Client: The target is a head-to-tail stopper protein, and the binder is a 68-residue minibinder.

Target sequence: MNLMTEPIGLKTRGAPVDGEFDDYGNQVYGSDIVSVRYGWYEPRSSGEDTSAKDQQVYGYWVVLPLDAPIAGADAVVLFGTVGDDGQMVGGEHYKVVGQPGRQPAGFLVPGFIKAAVERVTG

Starting binder: SSLKEKLEMIEELFEIAVEEFEKSVERLKKEAEEEGESEEDLQATIRILFKFIVAGFLDEAEEILNSN

What does the site look like?

Consultant: The target's strands present W40, W61, V63 and F112 alongside polar E42, Q103 and K114. Its loops add the N-terminal M1, L3 and M4 and a largely hydrophobic stretch from P104 to P110. The binder's helix 1 meets that stretch, while helix 2 covers the strands and N-terminus. Every structure and binding outcome here is computed, with no measurement behind it.

Client: Take the starting binder as the template, our running best. Its E20 touches target G106 and hydrogen-bonds to the F107 and L108 backbone, while its I48 rests against target W61, V63, F112 and K114. Is E20F with I48W worth it?

Consultant: Not for binding; little change is expected, so the template stays. F20 loses the hydrogen bonds but still touches target G106 and F107. W48 trades target W61 and K114 for L3, W40 and a hydrogen bond to E42. Neither mutation can be judged separately from this variant.

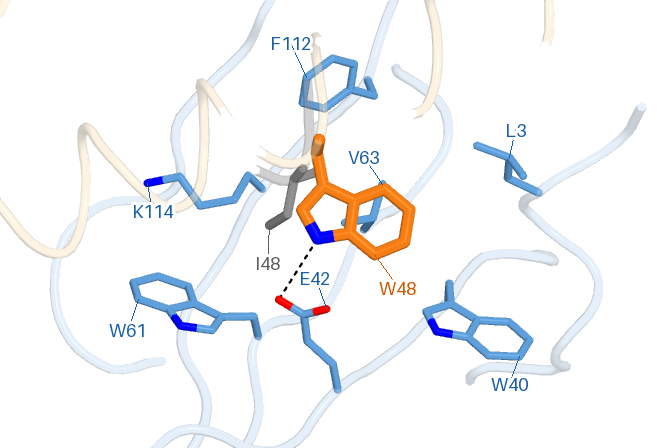
I48W, old side chain gray and new orange, with target L3, W40, E42, W61, V63, F112 and K114 in blue. Throughout, dashed lines are the polar contacts of just the one model drawn; the text follows the consensus of the predictions, so the two can differ.

Client: Binder D41 touches target W61 and makes a backbone hydrogen bond to K114. True or false: D41W would cost some binding.

Consultant: True, a loss is predicted. Tryptophan still touches both residues, but the hydrogen bond goes, as does binder E37's salt bridge with target K114. The large ring probably fits poorly beside that lysine.

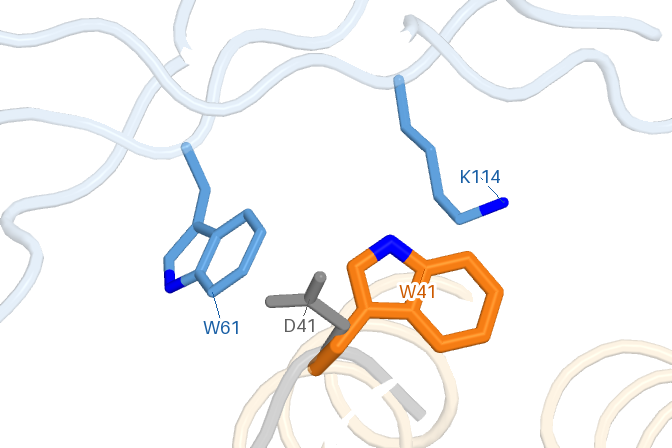
D41W with target W61 and K114.

Client: Binder A55 lies against target M1 and L3. Is A55R likely to hurt?

Consultant: No, predicted binding stays about the same. Arginine touches target N2 and L3, apparently finding room without offering an advantage, so the template keeps alanine.

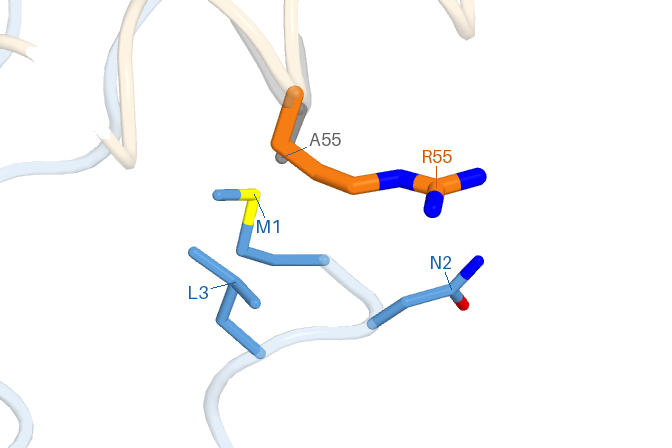
A55R with target M1, N2 and L3.

Client: Binder D59, late in helix 2, touches target M1 and hydrogen-bonds to its backbone. My colleague thinks D59N binds more poorly. Is that so?

Consultant: No, it is predicted to bind more strongly and becomes the template. Asparagine makes the same contacts, so they don't explain the gain. Removing a negative charge may make this side chain less costly to shield from water.

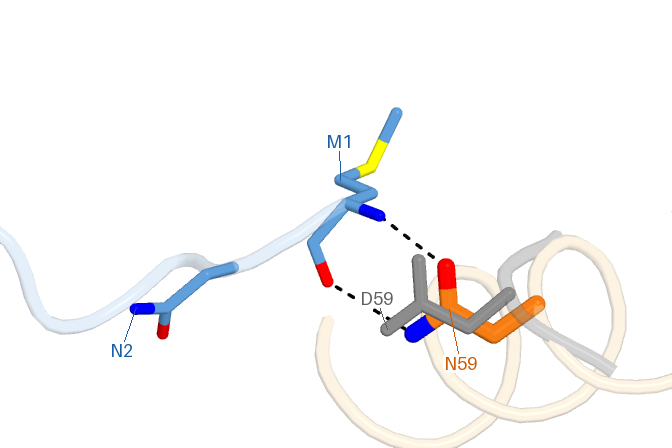
D59N with target M1 and N2.

Client: How does binding shift if that asparagine, bonded to target M1, changes again through N59L?

Consultant: No real shift is predicted, and N59 stays. Leucine loses the hydrogen bond and only grazes target M1. That suggests shedding the aspartate matters more than the bond itself.

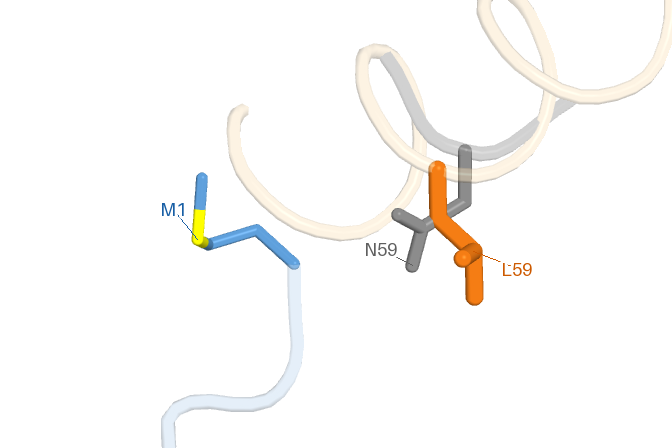
N59L with target M1.

Client: I'm thinking about E40A, early in helix 2, where the glutamate leans on target W61. Worth it?

Consultant: Not for binding; no change is expected. Alanine has no lasting target contact, while binder D41 picks up a salt bridge with target R44. The glutamate seems dispensable.

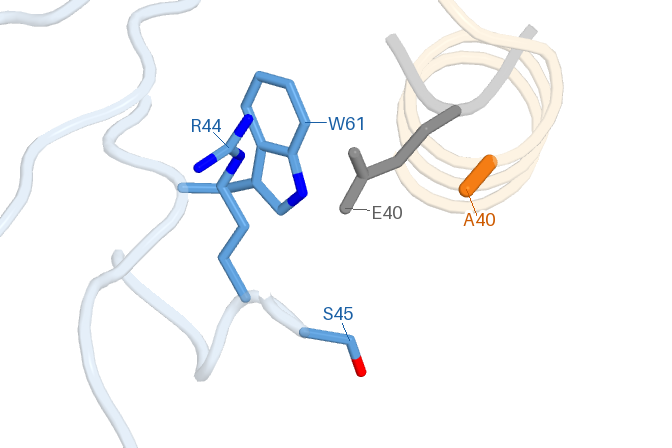
E40A with target R44, S45 and W61.

Client: Binder D41 and A44 both touch target W61, and D41's backbone bonds to target K114. True or false: D41S with A44S would cost binding.

Consultant: False; predicted binding is retained, and the template is unchanged. Both serines touch target W61, and S41 adds a second hydrogen bond to target K114, without a net benefit for the pair.

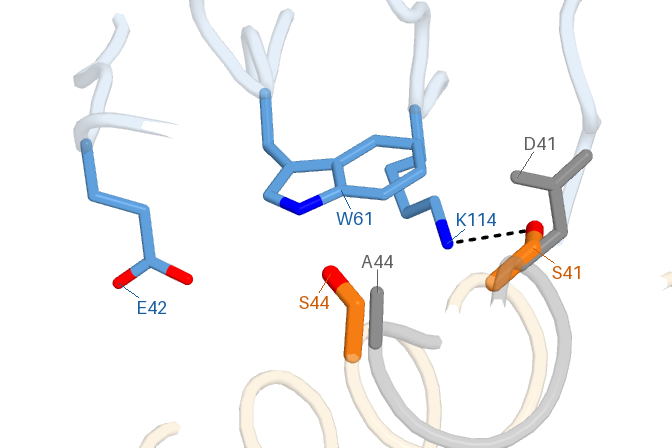
D41S and A44S with target E42, W61 and K114.

Client: Binder K51 touches target W40 and forms a salt bridge with E42. Is K51I likely to hurt?

Consultant: No, the modelled interaction is about as strong. Isoleucine gives up the bridge and merely brushes target L3 and W40. New contacts, binder F52 with target W40 and binder E40 with target R44, may compensate.

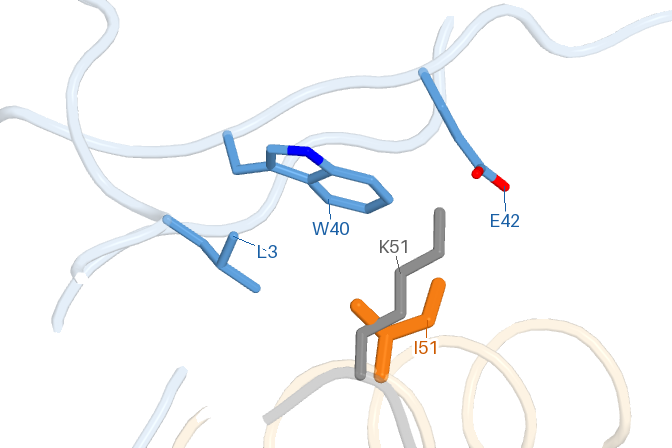
K51I with target L3, W40 and E42.

Client: Binder E20 bonds to the target's F107 and L108 backbone, and binder E40 touches target W61. Does E20I with E40Q bind more poorly, as my colleague thinks?

Consultant: No, computed binding is comparable. I20 touches target F107 and L108 without hydrogen bonds, and Q40 just reaches target G47. Binder L13 also meets those two loop residues, so hydrophobic contact may substitute for the lost bonds.

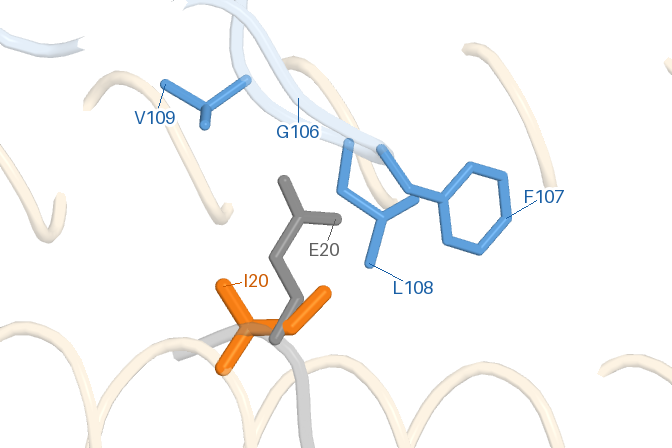
E20I with target G106, F107, L108 and V109.

Client: In helix 2, T45 hydrogen-bonds to target K114 and I53 touches target V109. How does binding shift with T45S and I53P?

Consultant: Downward, in the prediction. Both new residues keep those contacts, though others rearrange. Proline is the likelier culprit, since it lacks the backbone NH that a helix needs, but this variant doesn't isolate it.

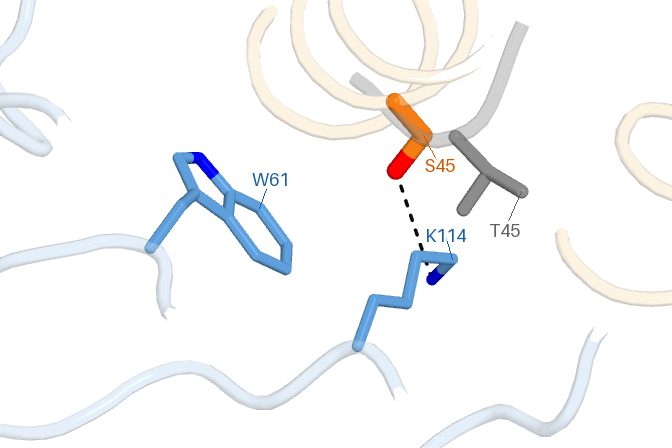
T45S with target W61 and K114.

Client: Binder F52 sits among target L3, M4, V63, V109, P110 and F112. Is F52R worth trying?

Consultant: Probably not; binding is predicted to fall. Arginine reaches target M4, W40, V109 and F112 but loses L3, V63 and P110. This hydrophobic pocket likely suits an aromatic ring better than a charge that needs water or a partner.

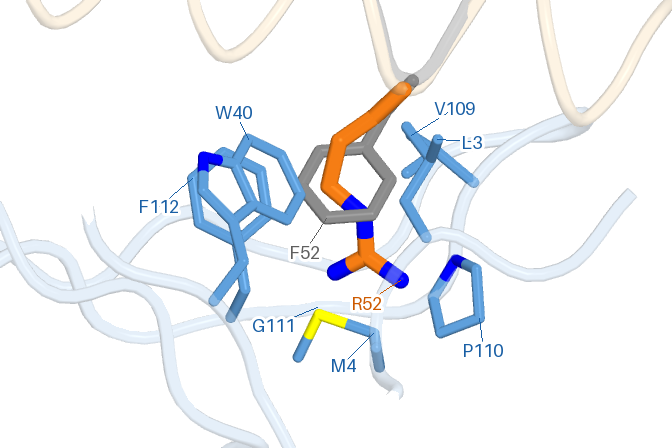
F52R with target L3, M4, W40, V109, P110, G111 and F112.

Client: On helix 1, R27 hydrogen-bonds to target Q103 and touches P104. True or false: R27Y would cost binding.

Consultant: False; binding is expected to hold level. Tyrosine keeps target P104 and bonds to the R102 backbone, while binder S24 takes over the bond to target Q103. It looks like an even exchange, and R27 stays.

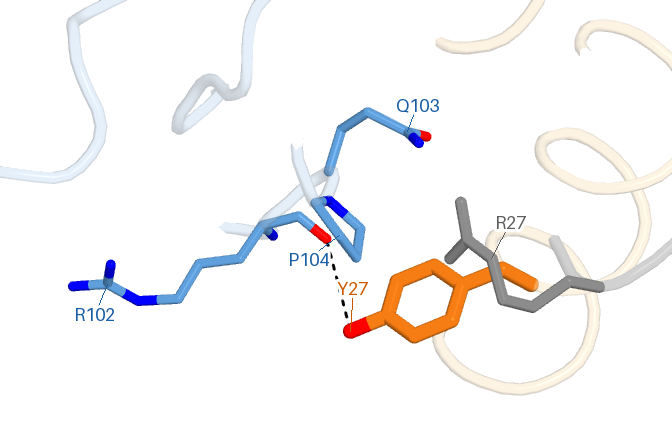
R27Y with target R102, Q103 and P104.

Client: Is E40L with F52R likely to hurt, given that binder E40 touches target W61 and F52 fills the hydrophobic pocket?

Consultant: Yes, weaker binding is predicted. L40 only skims target G47 and E48. R52 touches target M4, W40, V109 and F112 and bonds to the P110 backbone. Since F52R also fares worse alone, the arginine could well account for this.

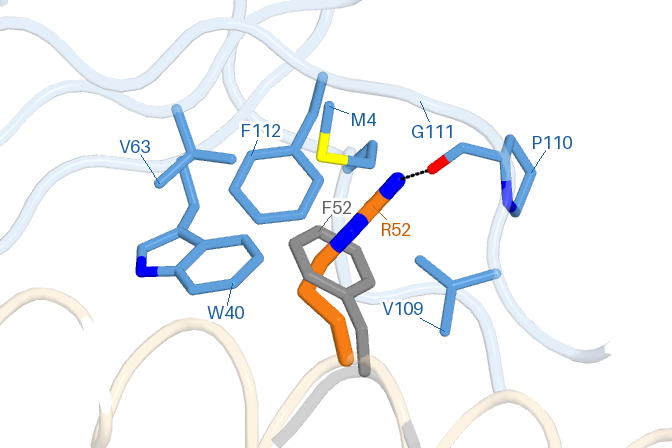
F52R with target M4, W40, V63, V109, P110, G111 and F112.

Client: In the template carrying N59, D41 still touches target W61 and bonds to K114. My colleague thinks D41W binds more poorly here. Is that true?

Consultant: Yes, the prediction agrees with your colleague. Tryptophan again touches both residues but loses the backbone hydrogen bond, which strengthens the inference that bulk is unwelcome here.

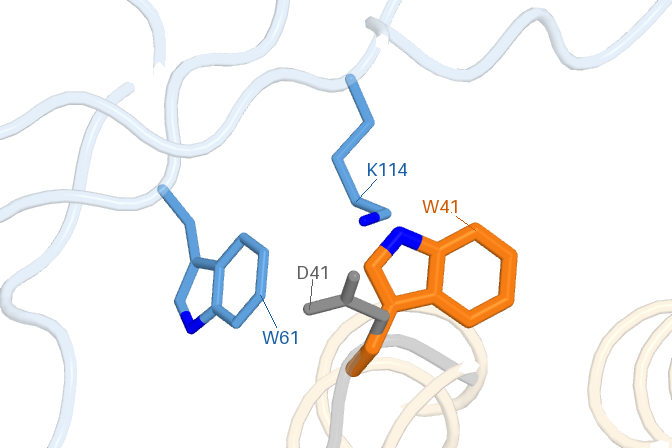
D41W beside target W61 and K114.

Client: Binder I48 now contacts target V63, F112 and K114. How does binding shift with I48W alone?

Consultant: It is predicted to shift downward. Tryptophan keeps target V63, reaches W40 and bonds to E42, but leaves F112 and K114. Isoleucine may fit more snugly. The earlier pairing with E20F came out level on a different template, so the penalty seems to depend on context.

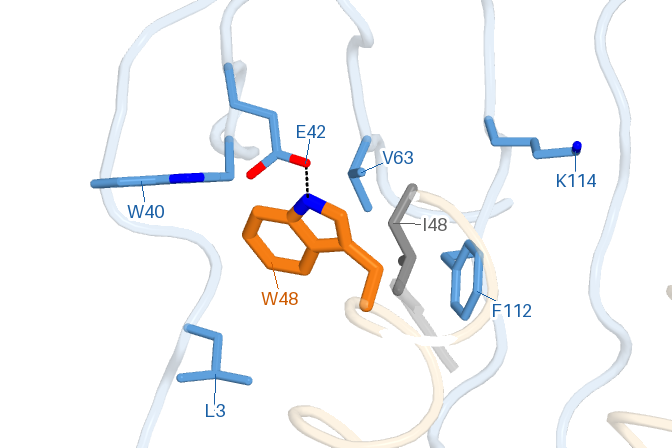
I48W with target L3, W40, E42, V63, F112 and K114.

Client: What about A55P, where the binder's alanine meets target M1 and L3? Worth it?

Consultant: Probably not; a fall in binding is predicted. Proline keeps both contacts, but binder F52 loses target V109. As the much larger arginine is tolerated here, helix distortion is a likelier cause than size.

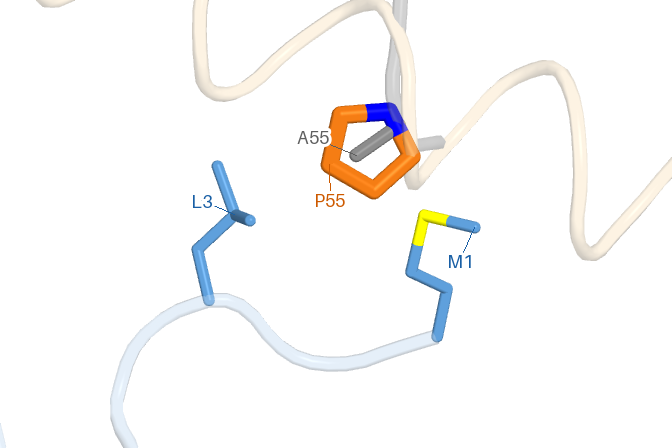
A55P with target M1 and L3.

Client: True or false: D41S alone, replacing the aspartate against target W61 and K114, would cost binding.

Consultant: False; it gains predicted binding and becomes the template. Serine keeps the old contacts and adds a side-chain hydrogen bond to target K114, while binder F52 gains target W40. A small hydroxyl seems to suit this spot, which suggests A44S offsets the benefit in the earlier pair.

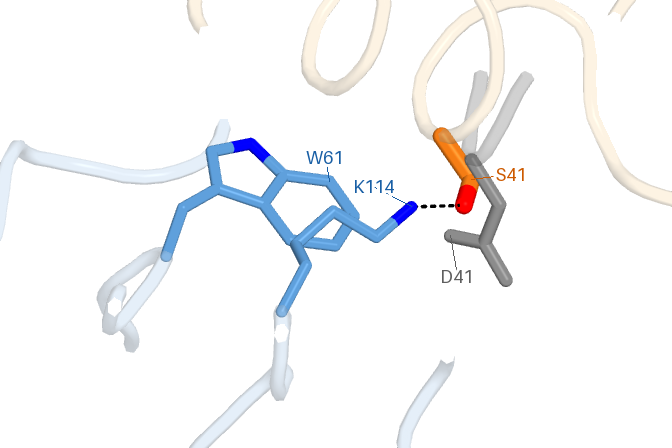
D41S with target W61 and K114.

Client: On helix 2, L49 touches target V109 and E60 touches target L108. Is L49V with E60K likely to hurt?

Consultant: No, it is predicted to help, and both mutations join the template. V49 touches target F112 instead, K60 lies against target F107 and L108, and binder E20 adds a bond to the target's V109 backbone. The loop may be better seated, though neither mutation can take the credit alone.

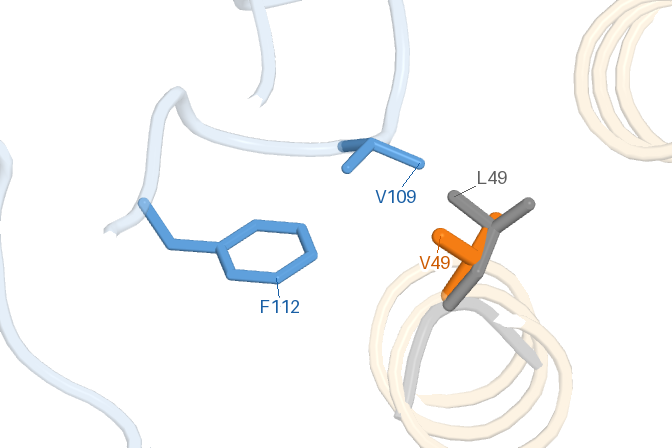
L49V with target V109 and F112.

Client: Binder N59 bonds to target M1, and K60 covers target F107 and L108. Does N59L with K60L bind more poorly, as my colleague suspects?

Consultant: No, predicted binding is comparable, so the template stands. L59 hardly reaches target M1, and L60 keeps only target F107, while binder I53 picks up target L108. A positive charge at binder position 60 therefore seems unnecessary.

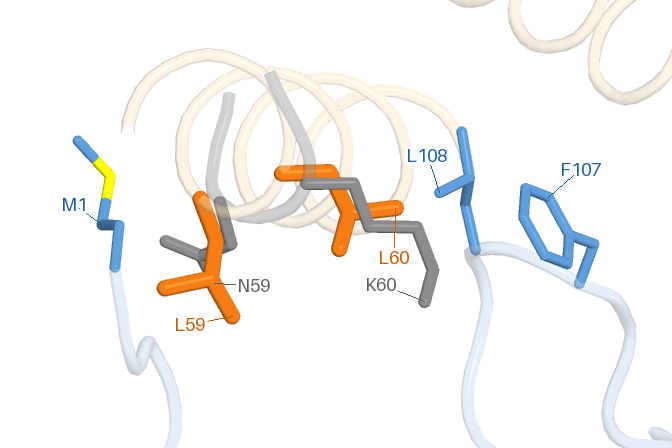
N59L and K60L with target M1, F107 and L108.

Client: Which variant is best overall?

Consultant: The one carrying D41S, L49V, D59N and E60K. It is predicted to bind far better than the start, and its interface is modelled with confidence.

Its sequence: SSLKEKLEMIEELFEIAVEEFEKSVERLKKEAEEEGESEESLQATIRIVFKFIVAGFLNKAEEILNSN

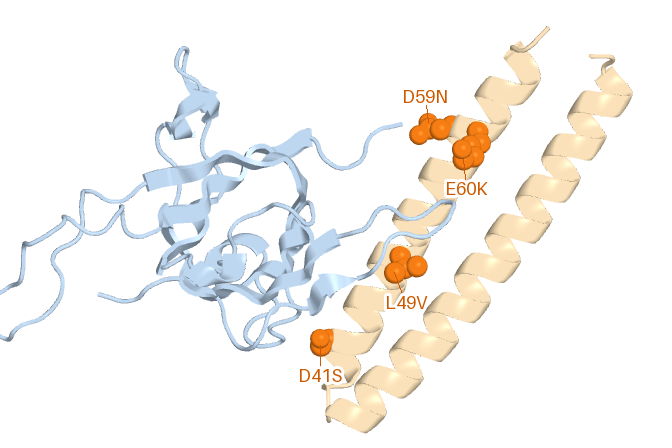
The final complex, target pale blue and binder pale orange, with side chains that differ from the start as orange spheres.

Client: So what does this target want from a binder?

Consultant: The predictions favor a hydrophobic center on an unbroken helix 2. Aromatic F52 fills the pocket around target L3, V63 and F112, flanked by the binder's aliphatic I48, V49 and I53.

Around that center, they favor a small polar serine at binder position 41, which joins E37 and T45 in holding target K114. They also favor a neutral residue at binder position 59, beside target M1. At position 60, lysine or leucine appears acceptable against target F107.

Binder E20 and R27 hydrogen-bond along the target's Q103 to V109 stretch, and binder R47 and K51 pair with target E42. This rim looks forgiving, since variants changing binder positions 20, 27, 40 or 51 can hold level.

The predictions argue against arginine at binder position 52, tryptophan at 41, proline within helix 2 and, less consistently, tryptophan at 48.